The target is an AlpA family phage regulatory protein from Betaproteobacteria.

Target sequence: MLQISRSTAQAPTPALEKVPAAARRMGCSISGVYREIRAKRLGPLVKLSARSSALPSASVDSWIAARIAEAKQNTTGEKTDSAV

Starting binder: SSEEEEEEEDEEIIELFVTYVVNELQQLMEAEGGGEEGARKAFEELVADFDEADKKMLKRSYSKNAKKLRKVLPRKQARWLIKFIKEFIKANQ

Predicted complex (target, then binder):
């Protein structure tokens, strides 16, 4: 029987993650994360206490998905404006 | 090229970065107990995840970080942290 140590994060339901963790997942610098927050492409930044903040993990996931979608648009040459 | 527009955007990002650095150091100092060794551990924890862009940003933001740290922290704590920032910048030139 294989014994596996559970010292790593198991599939949790994270609601929030700190900015350095988001930077690692996004593949950018901490300052890059703040650029995306300012641009409203990421966030909101959630205050945990007077001096502590985090990002919704779902927002980081959505940001990543958007970057992948943009890459697919550029490689396929498909350009479609959503008419409103 | 739009170097002036990039510098203005960088200034806004620098202010956000400074707020992050100062708030994070305040929080880490509270956790570490506030002495010089605590300040060292707090600073080391802050910069542990810095990549090259973050190191460059820390260098660009030195004066703003120093000013804000002196404003929001006890004098000794600010002096220790400012010293550590300066040492880190020098070590990473």
């Amino acid at each position: 029987m294989l014994q596996i140590s559970r010292s790593t994060a198991q599939a949790p339901t994270p609601a929030l993650e700190k900015v350095p963790a988001a930077a690692r997942r996004m593949g950018c610098s901490i300052s890059g994360v703040y650029r995306e927050i300012r641009a409203k492409r990421l966030g909101p930044l959630v205050k945990l206490s007077a001096r502590s903040s985090a990002l919704p993990s779902a927002s980081v996931d959505s940001w990543i998905a958007a970057r992948i979608a943009e890459a697919k648009q550029n490689t396929t040459g498909e350009k479609t404006d959503s008419a409103v | 090229s739009s170097e002036e527009e990039e510098e203005e955007e960088d200034e806004e990002i620098i202010e956000l970065f400074v707020t992050y650095v100062v708030n994070e150091l305040q929080q880490l100092m509270e956790a570490e107990g506030g002495g010089e060794e605590g300040a060292r551990k707090a600073f080391e924890e802050l910069v542990a995840d810095f990549d090259e862009a973050d190191k460059k940003m820390l260098k660009r933001s030195y004066s703003k970080n120093a000013k804000k740290l002196r404003k929001v922290l006890p004098r000794k704590q600010a002096r220790w942290l400012i010293k550590f920032i300066k040492e880190f910048i020098k070590a990473n030139q």

Every structure and binding outcome here is a computational prediction, not a measurement.

## Candidate 1

When it comes to Ile13Leu with Tyr20His, predicted binding gets much better. Both positions are in the binder's first helix. Leu13 keeps isoleucine's contacts with target Tyr34 and Arg35 but lets go of Arg38. His20 sits against target Pro20, Ile30 and Tyr34 as tyrosine did, and adds a hydrogen bond to Tyr34. Binder Gln27 also reaches target Ser52.

The new bond is a tempting explanation, but neither change is tested alone. This candidate becomes the parent, the design on which further changes are made.

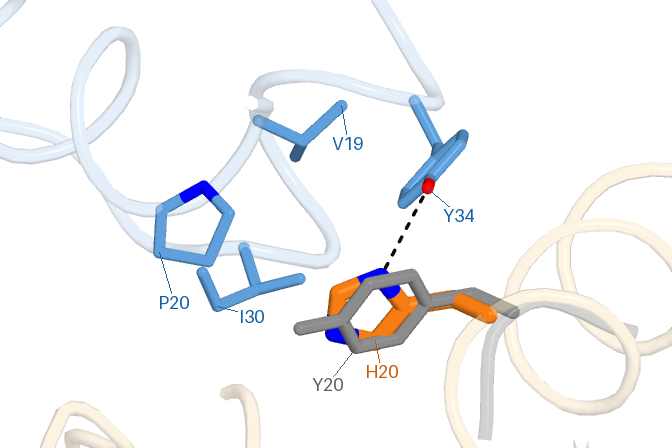
Tyr20His beside target Val19, Pro20, Ile30 and Tyr34, with the old side chain gray, the new one orange and target residues blue. Throughout, dashed lines are the polar contacts of just the one model drawn; some don't hold up in repeat predictions, and the text doesn't count them.

## Candidate 2

Next come Leu16Met and Ala53Asp, and modelled affinity improves. In the first helix, flexible Met16 stays on target Tyr34 while trading Arg38 for Ile37. In the third helix, Ala53 only grazed target Ser29 and Ser31, whereas Asp53 rests on Ser29 and forms a salt bridge with Arg35.

Adding an acid beside an arginine plausibly helps, even though binder Phe17 loses touch with target Ser31. Both changes carry forward.

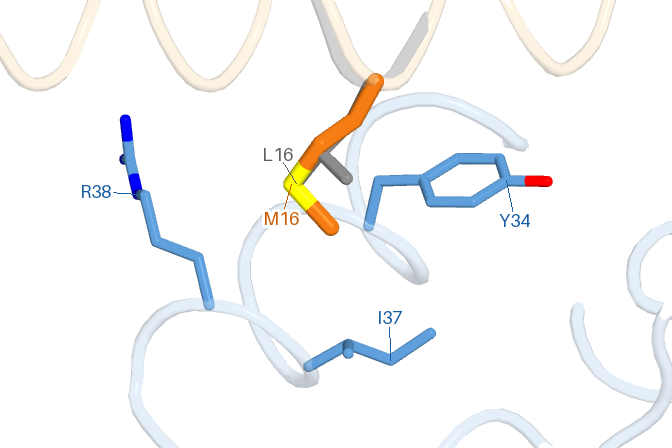
Leu16Met with target Tyr34, Ile37 and Arg38.

## Candidate 3

The Leu13Gln, Asp54Glu variant shows a large predicted loss in affinity. No reliable bound arrangement emerges, so only the parent's contacts can guide us.

There, Leu13 gives target Tyr34 and Arg35 a nonpolar surface, which glutamine would make more polar. Asp54, in the third helix, lies against target Ser29 and Ile30 and hydrogen bonds to the backbone of Ile30 and Ser31, as well as the Ser31 side chain. Glutamate keeps the charge but may overshoot these partners. The parent stays.

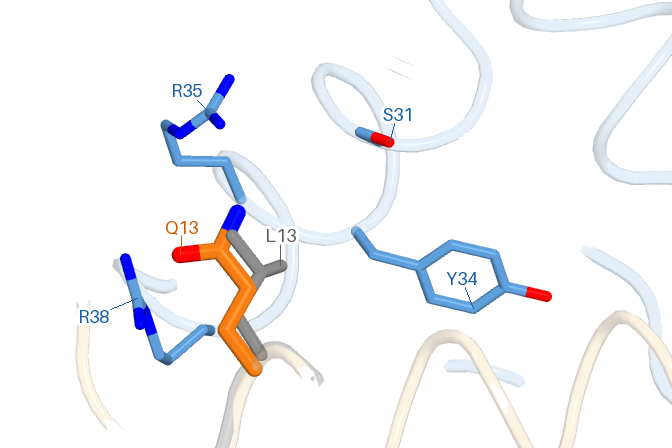
Leu13Gln laid onto the parent's pose, with target Ser31, Tyr34, Arg35 and Arg38.

## Candidate 4

Introduced together, Leu13Val, Gln27Asn and Arg75Lys improve the computed affinity. Val13 holds target Tyr34 and Arg35 and regains Arg38. Further along the first helix, Gln27 leaned on target Arg51 and Ser52, while the shorter Asn27 hydrogen bonds to the Arg51 backbone. Position 75, in the fourth helix, has no persistent target contact either way.

Binder Met16 loses target Ile37, but loop residues Glu9 and Asp10 gain salt bridges to target Arg35 and Arg38, respectively. Perhaps the smaller valine lets that loop approach. This is the new parent.

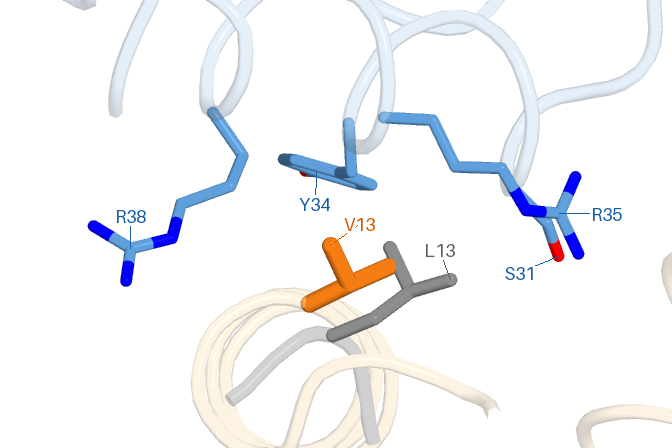
Leu13Val with target Ser31, Tyr34, Arg35 and Arg38.

## Candidate 5

The binder is changed by Glu12Trp and Asp54Ile, and predicted binding is severely impaired. The complex has no dependable structure. In the parent, Glu12 of the first helix lies along target Arg38, where tryptophan would add bulk and remove a complementary charge. Isoleucine's side chain cannot accept the hydrogen bonds that Asp54 takes from target Ile30 and Ser31. Neither change is kept.

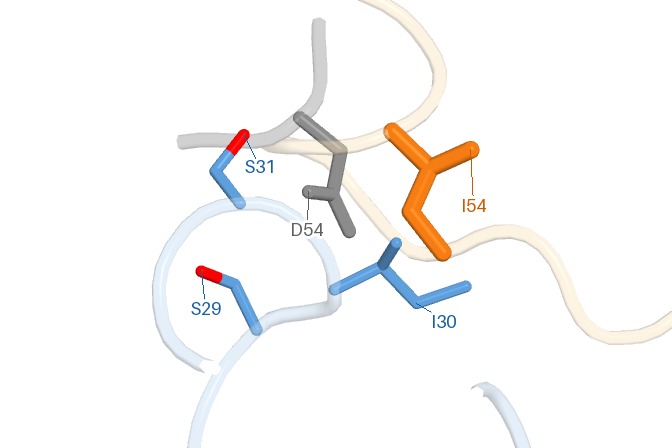
Asp54Ile with target Ser29, Ile30 and Ser31.

## Candidate 6

Owing to Glu12Ser, Asp53Glu and Asp54Tyr together, the modelled complex weakens sharply. Its geometry cannot be assigned with confidence. Serine offers target Arg38 less reach than Glu12 did. Glu53 retains the charge that Asp53 presents to target Arg35, although extra length could disturb its hydrogen bond to Ser29. Tyr54 is my main suspect, since it puts a large ring where a small carboxylate met the target backbone. The parent stands.

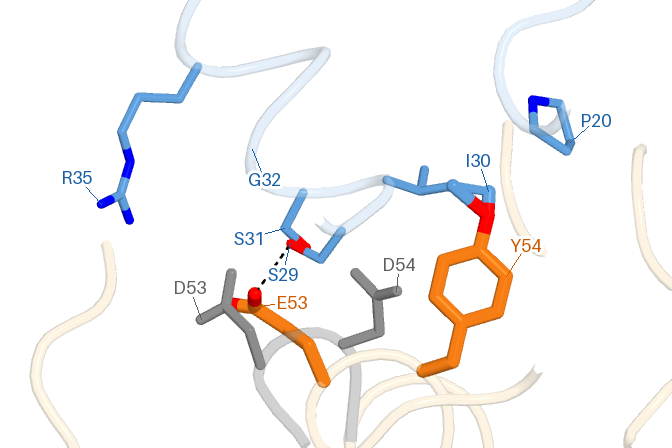
Asp54Tyr and Asp53Glu with target Pro20, Ser29, Ile30, Ser31, Gly32 and Arg35.

## Candidate 7

With Asn27His and Met57Leu, predicted binding gets worse. His27 only brushes target Arg51, giving up asparagine's bond to its backbone. Leu57, in the third helix, touches target Ser31 just as methionine did. The lost bond is the more visible explanation, though leucine may also fit less well. Both changes are dropped.

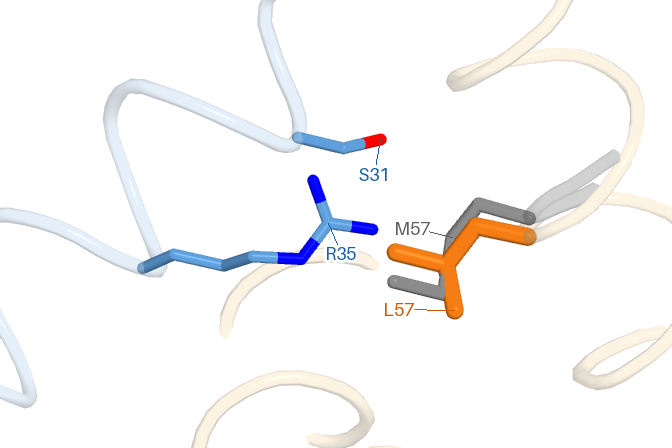
Met57Leu with target Ser31 and Arg35.

## Candidate 8

For His20Tyr with Gln26Leu, expected affinity is about maintained. Tyr20 covers target Pro20, Ile30 and Tyr34 but lacks histidine's hydrogen bond to Tyr34. Leu26, in the first helix, lies against target Arg51 as glutamine did.

This tempers the reading of candidate 1. Unless leucine is compensating, that hydrogen bond is dispensable and either ring serves. The parent is retained.

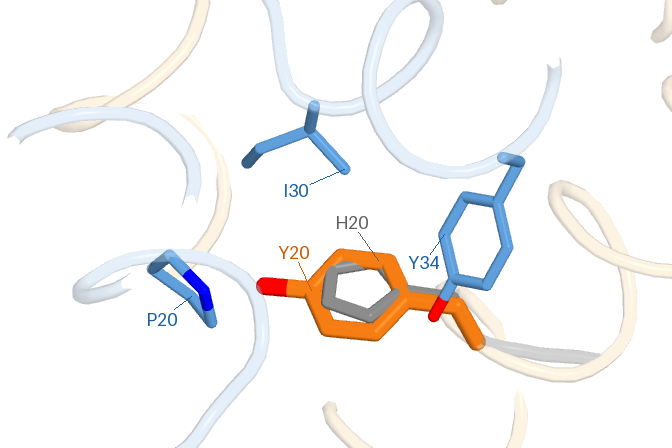
His20Tyr with target Pro20, Ile30 and Tyr34.

## Candidate 9

The variant carrying Met16Leu, Asp51Arg and Asp53Glu shows essentially no change in predicted affinity. Leu16 keeps target Tyr34 but loses Arg38. At binder loop position 51, aspartate touched only target Ser29, while arginine also covers Gly27 and Cys28 and hydrogen bonds to their backbone. Glu53 shifts its packing from target Ser29 to Ser31, preserving the Ser29 hydrogen bond and Arg35 salt bridge.

Binder Glu12 also pairs with target Arg38, and binder Asp49 settles against target Arg24. The extra contacts bring no net benefit, so the parent stays.

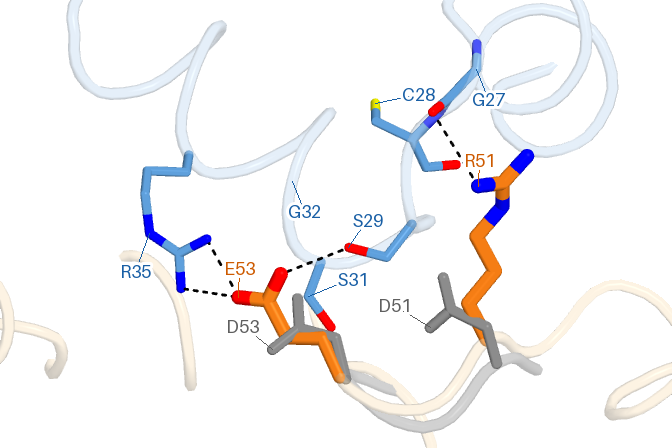
Asp53Glu and Asp51Arg with target Gly27, Cys28, Ser29, Ser31, Gly32 and Arg35.

## Candidate 10

Put into the binder, Glu12Leu, Asp51Asn and Asp54Arg badly compromise modelled affinity. No trustworthy placement on the target is found. Leu12 removes an acid beside target Arg38, and Asn51 removes another beside target Ser29. Arg54 puts a long, positive donor where the target's backbone NH groups need an acceptor. Since position 51 has just tolerated a more drastic swap, it seems the least likely cause. Nothing carries forward.

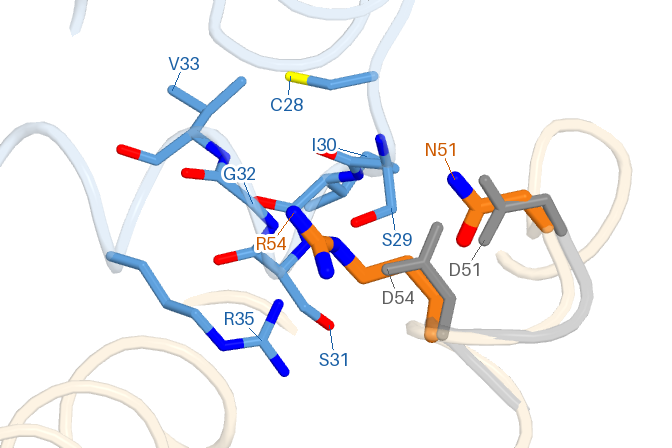
Asp54Arg and Asp51Asn laid onto the parent's pose, with target Cys28, Ser29, Ile30, Ser31, Gly32, Val33 and Arg35.

## Candidate 11

The binder takes Phe17Tyr, Glu30Ser and Asp53Asn, and what follows is a large drop in computed binding. In the first helix, Tyr17 keeps phenylalanine's contact with target Ile30 and adds Ser31. Binder Ser30 scarcely reaches target Arg51, ending glutamate's salt bridge. Neutral Asn53 loses both the bridge to target Arg35 and the bond to Ser29.

Binder Glu12 gains a bridge to target Arg38, and Met16 moves from Arg38 to Ile37, but these apparently cannot offset the lost acids. The parent remains.

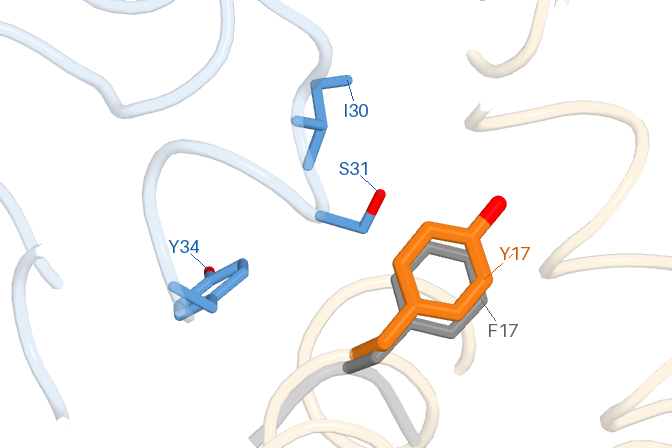
Phe17Tyr with target Ile30, Ser31 and Tyr34.

## Candidate 12

With Glu9Asp and His20Leu, the predicted complex weakens greatly. Asp9 preserves the salt bridge to target Arg35. Leu20 still touches target Ile30 and Tyr34, but loses Pro20 and the Tyr34 hydrogen bond. Binder Met16 also slips off target Arg38.

Tyrosine managed without that bond in candidate 8, so the likelier problem is losing a flat ring that extends to target Pro20. The pair is discarded.

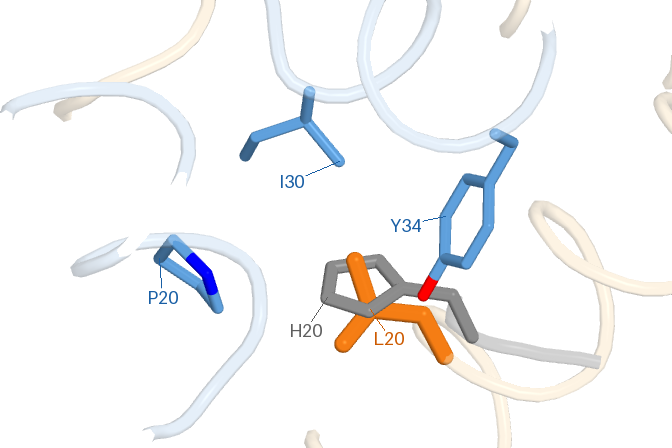
His20Leu with target Pro20, Ile30 and Tyr34.

## Candidate 13

As for Asn23Glu, Asp51Tyr and Met57His, modelled binding gets much worse. Glu23, in the first helix, keeps asparagine's contact with target Arg51 and adds a salt bridge to Lys47. Binder Tyr51 extends from target Ser29 to Cys28, and His57 adds a hydrogen bond to target Ser31.

These local gains do not explain the outcome. Losses elsewhere may matter: binder Asp10 and Met16 no longer nestle against target Arg38, nor Asp53 against target Ser29. The parent is kept.

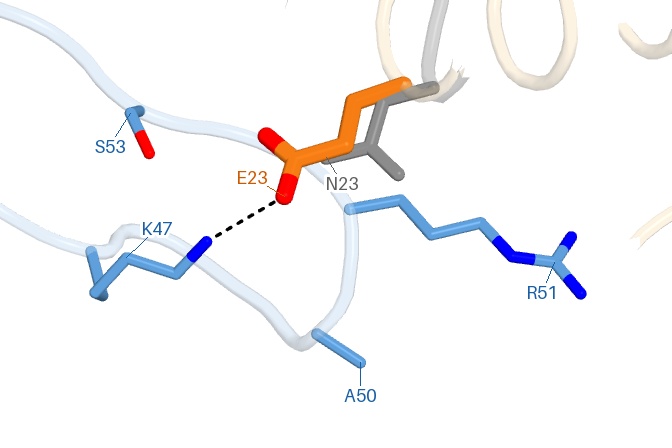
Asn23Glu with target Lys47, Ala50, Arg51 and Ser53.

## Candidate 14

Here Phe17Tyr is paired with Asn23Glu, and predicted affinity worsens. Tyr17 now touches target Ser31 in place of Ile30, so its hydroxyl may be drawing the ring away from a nonpolar partner. Glu23 again bridges to target Lys47 while lying against Arg51. Each change has now appeared in another weaker candidate, but neither has been isolated, and neither is adopted.

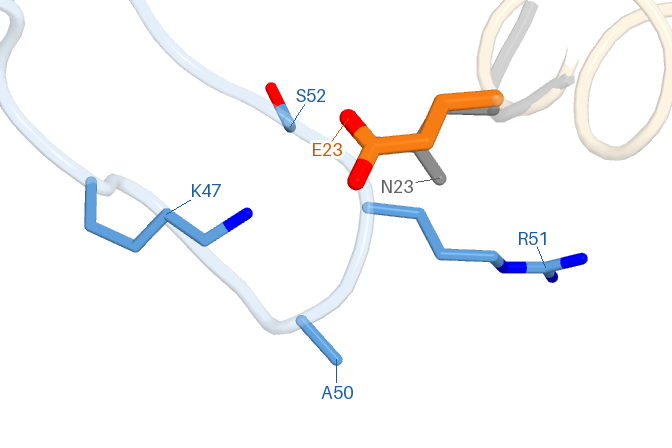
Asn23Glu with target Lys47, Ala50, Arg51 and Ser52.

## Candidate 15

The Glu30Lys, Met57Phe variant shows a loss in computed affinity. Binder Lys30 turns a salt bridge with target Arg51 into a close approach of positive charges. Phe57 keeps target Ser31 and adds Arg35, while binder Glu12 pairs with target Arg38 and Met16 picks up target Ile37. Repulsion plausibly outweighs those additions, and the parent stays.

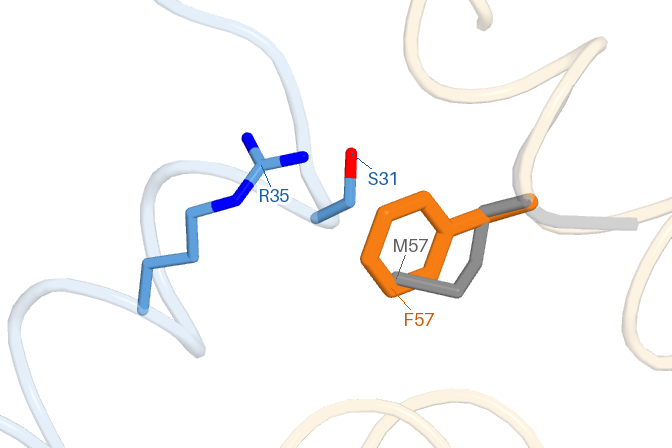
Met57Phe with target Ser31 and Arg35.

## Candidate 16

Introducing Asp10Lys, Glu30Lys and Asp54Ser leaves predicted affinity heavily compromised. No convincing bound structure results. The lysines replace acids that paired with target Arg38 and Arg51, inviting repulsion at both ends of the interface. Ser54 can hydrogen bond, but it is uncharged and may be too short to stand in for aspartate at target Ile30 and Ser31. The changes are set aside.

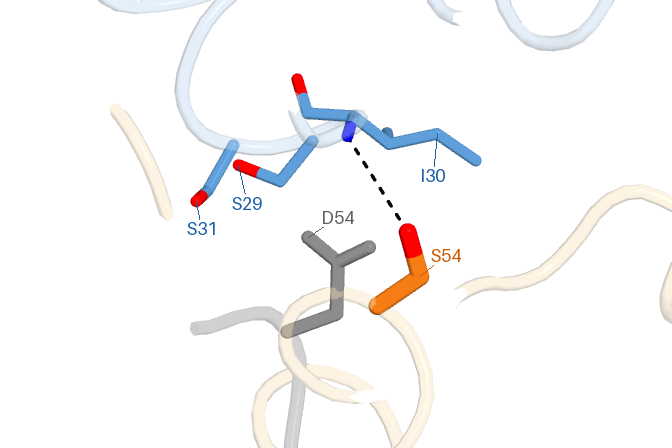
Asp54Ser with target Ser29, Ile30 and Ser31.

## Candidate 17

The binder is changed by Asn23Gln and Asp54Asn, and modelled binding is strongly impaired. Gln23 touches target Arg51 as before. Asn54 keeps the hydrogen bonds to target Ile30 and Ser31, but no longer sits snugly against Ser29 and Ile30. Binder Phe50 also loses target Ile30, while Glu12 gains a bridge to target Arg38.

Hydrogen bonds alone therefore seem insufficient. Target Ile30 and Ser31 begin a helix, where exposed NH groups and partial positive charge suit a carboxylate. The parent is unchanged.

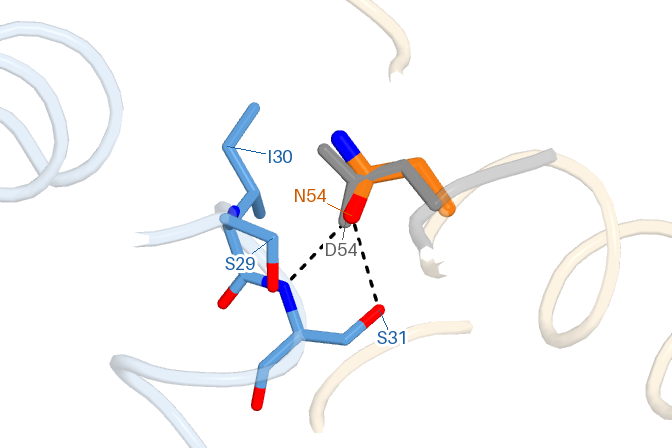
Asp54Asn with target Ser29, Ile30 and Ser31.

## What the predictions favor

The best design is candidate 4, predicted to bind far better than the start and with a confidently modelled interface. Its net changes are Ile13Val, Leu16Met, Tyr20His, Gln27Asn, Ala53Asp and Arg75Lys.

Final binder: SSEEEEEEEDEEVIEMFVTHVVNELQNLMEAEGGGEEGARKAFEELVADFDEDDKKMLKRSYSKNAKKLRKVLPKKQARWLIKFIKEFIKANQ

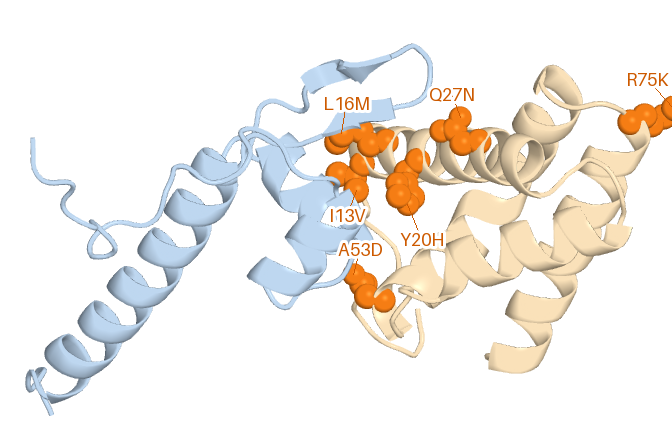
The whole final complex, with the target pale blue, the binder pale orange and side chains that differ from the start as orange spheres.

The strongest preference is for binder Asp54 at the start of the target's Ile30 helix. Every candidate replacing it is predicted to bind far worse, even with glutamate or asparagine, although each also carries other changes.

Around target Pro20, Ile30 and Tyr34, the predictions favor close packing from the binder: histidine or tyrosine at 20, phenylalanine at 17 and 50, a compact nonpolar residue such as valine at 13, and methionine or leucine at 16.

The target's arginines call for acids. Binder Glu9 and Asp53 serve Arg35, with glutamate apparently acceptable at 53. Binder Asp10 and Glu12 face Arg38, Glu30 pairs with Arg51, and Asp49 with Arg24, though that last pairing is never tested. Binder Asn27 suits the target's Arg51 backbone, while positions 26 and 51 of the binder look more permissive.

The predictions argue against neutralizing or reversing the acids at 30 and 53, removing the ring at 20, or disturbing Asp54. They also give no reason to trade binder Asn23 or Met57 for extra contacts, since no such candidate improves on its parent.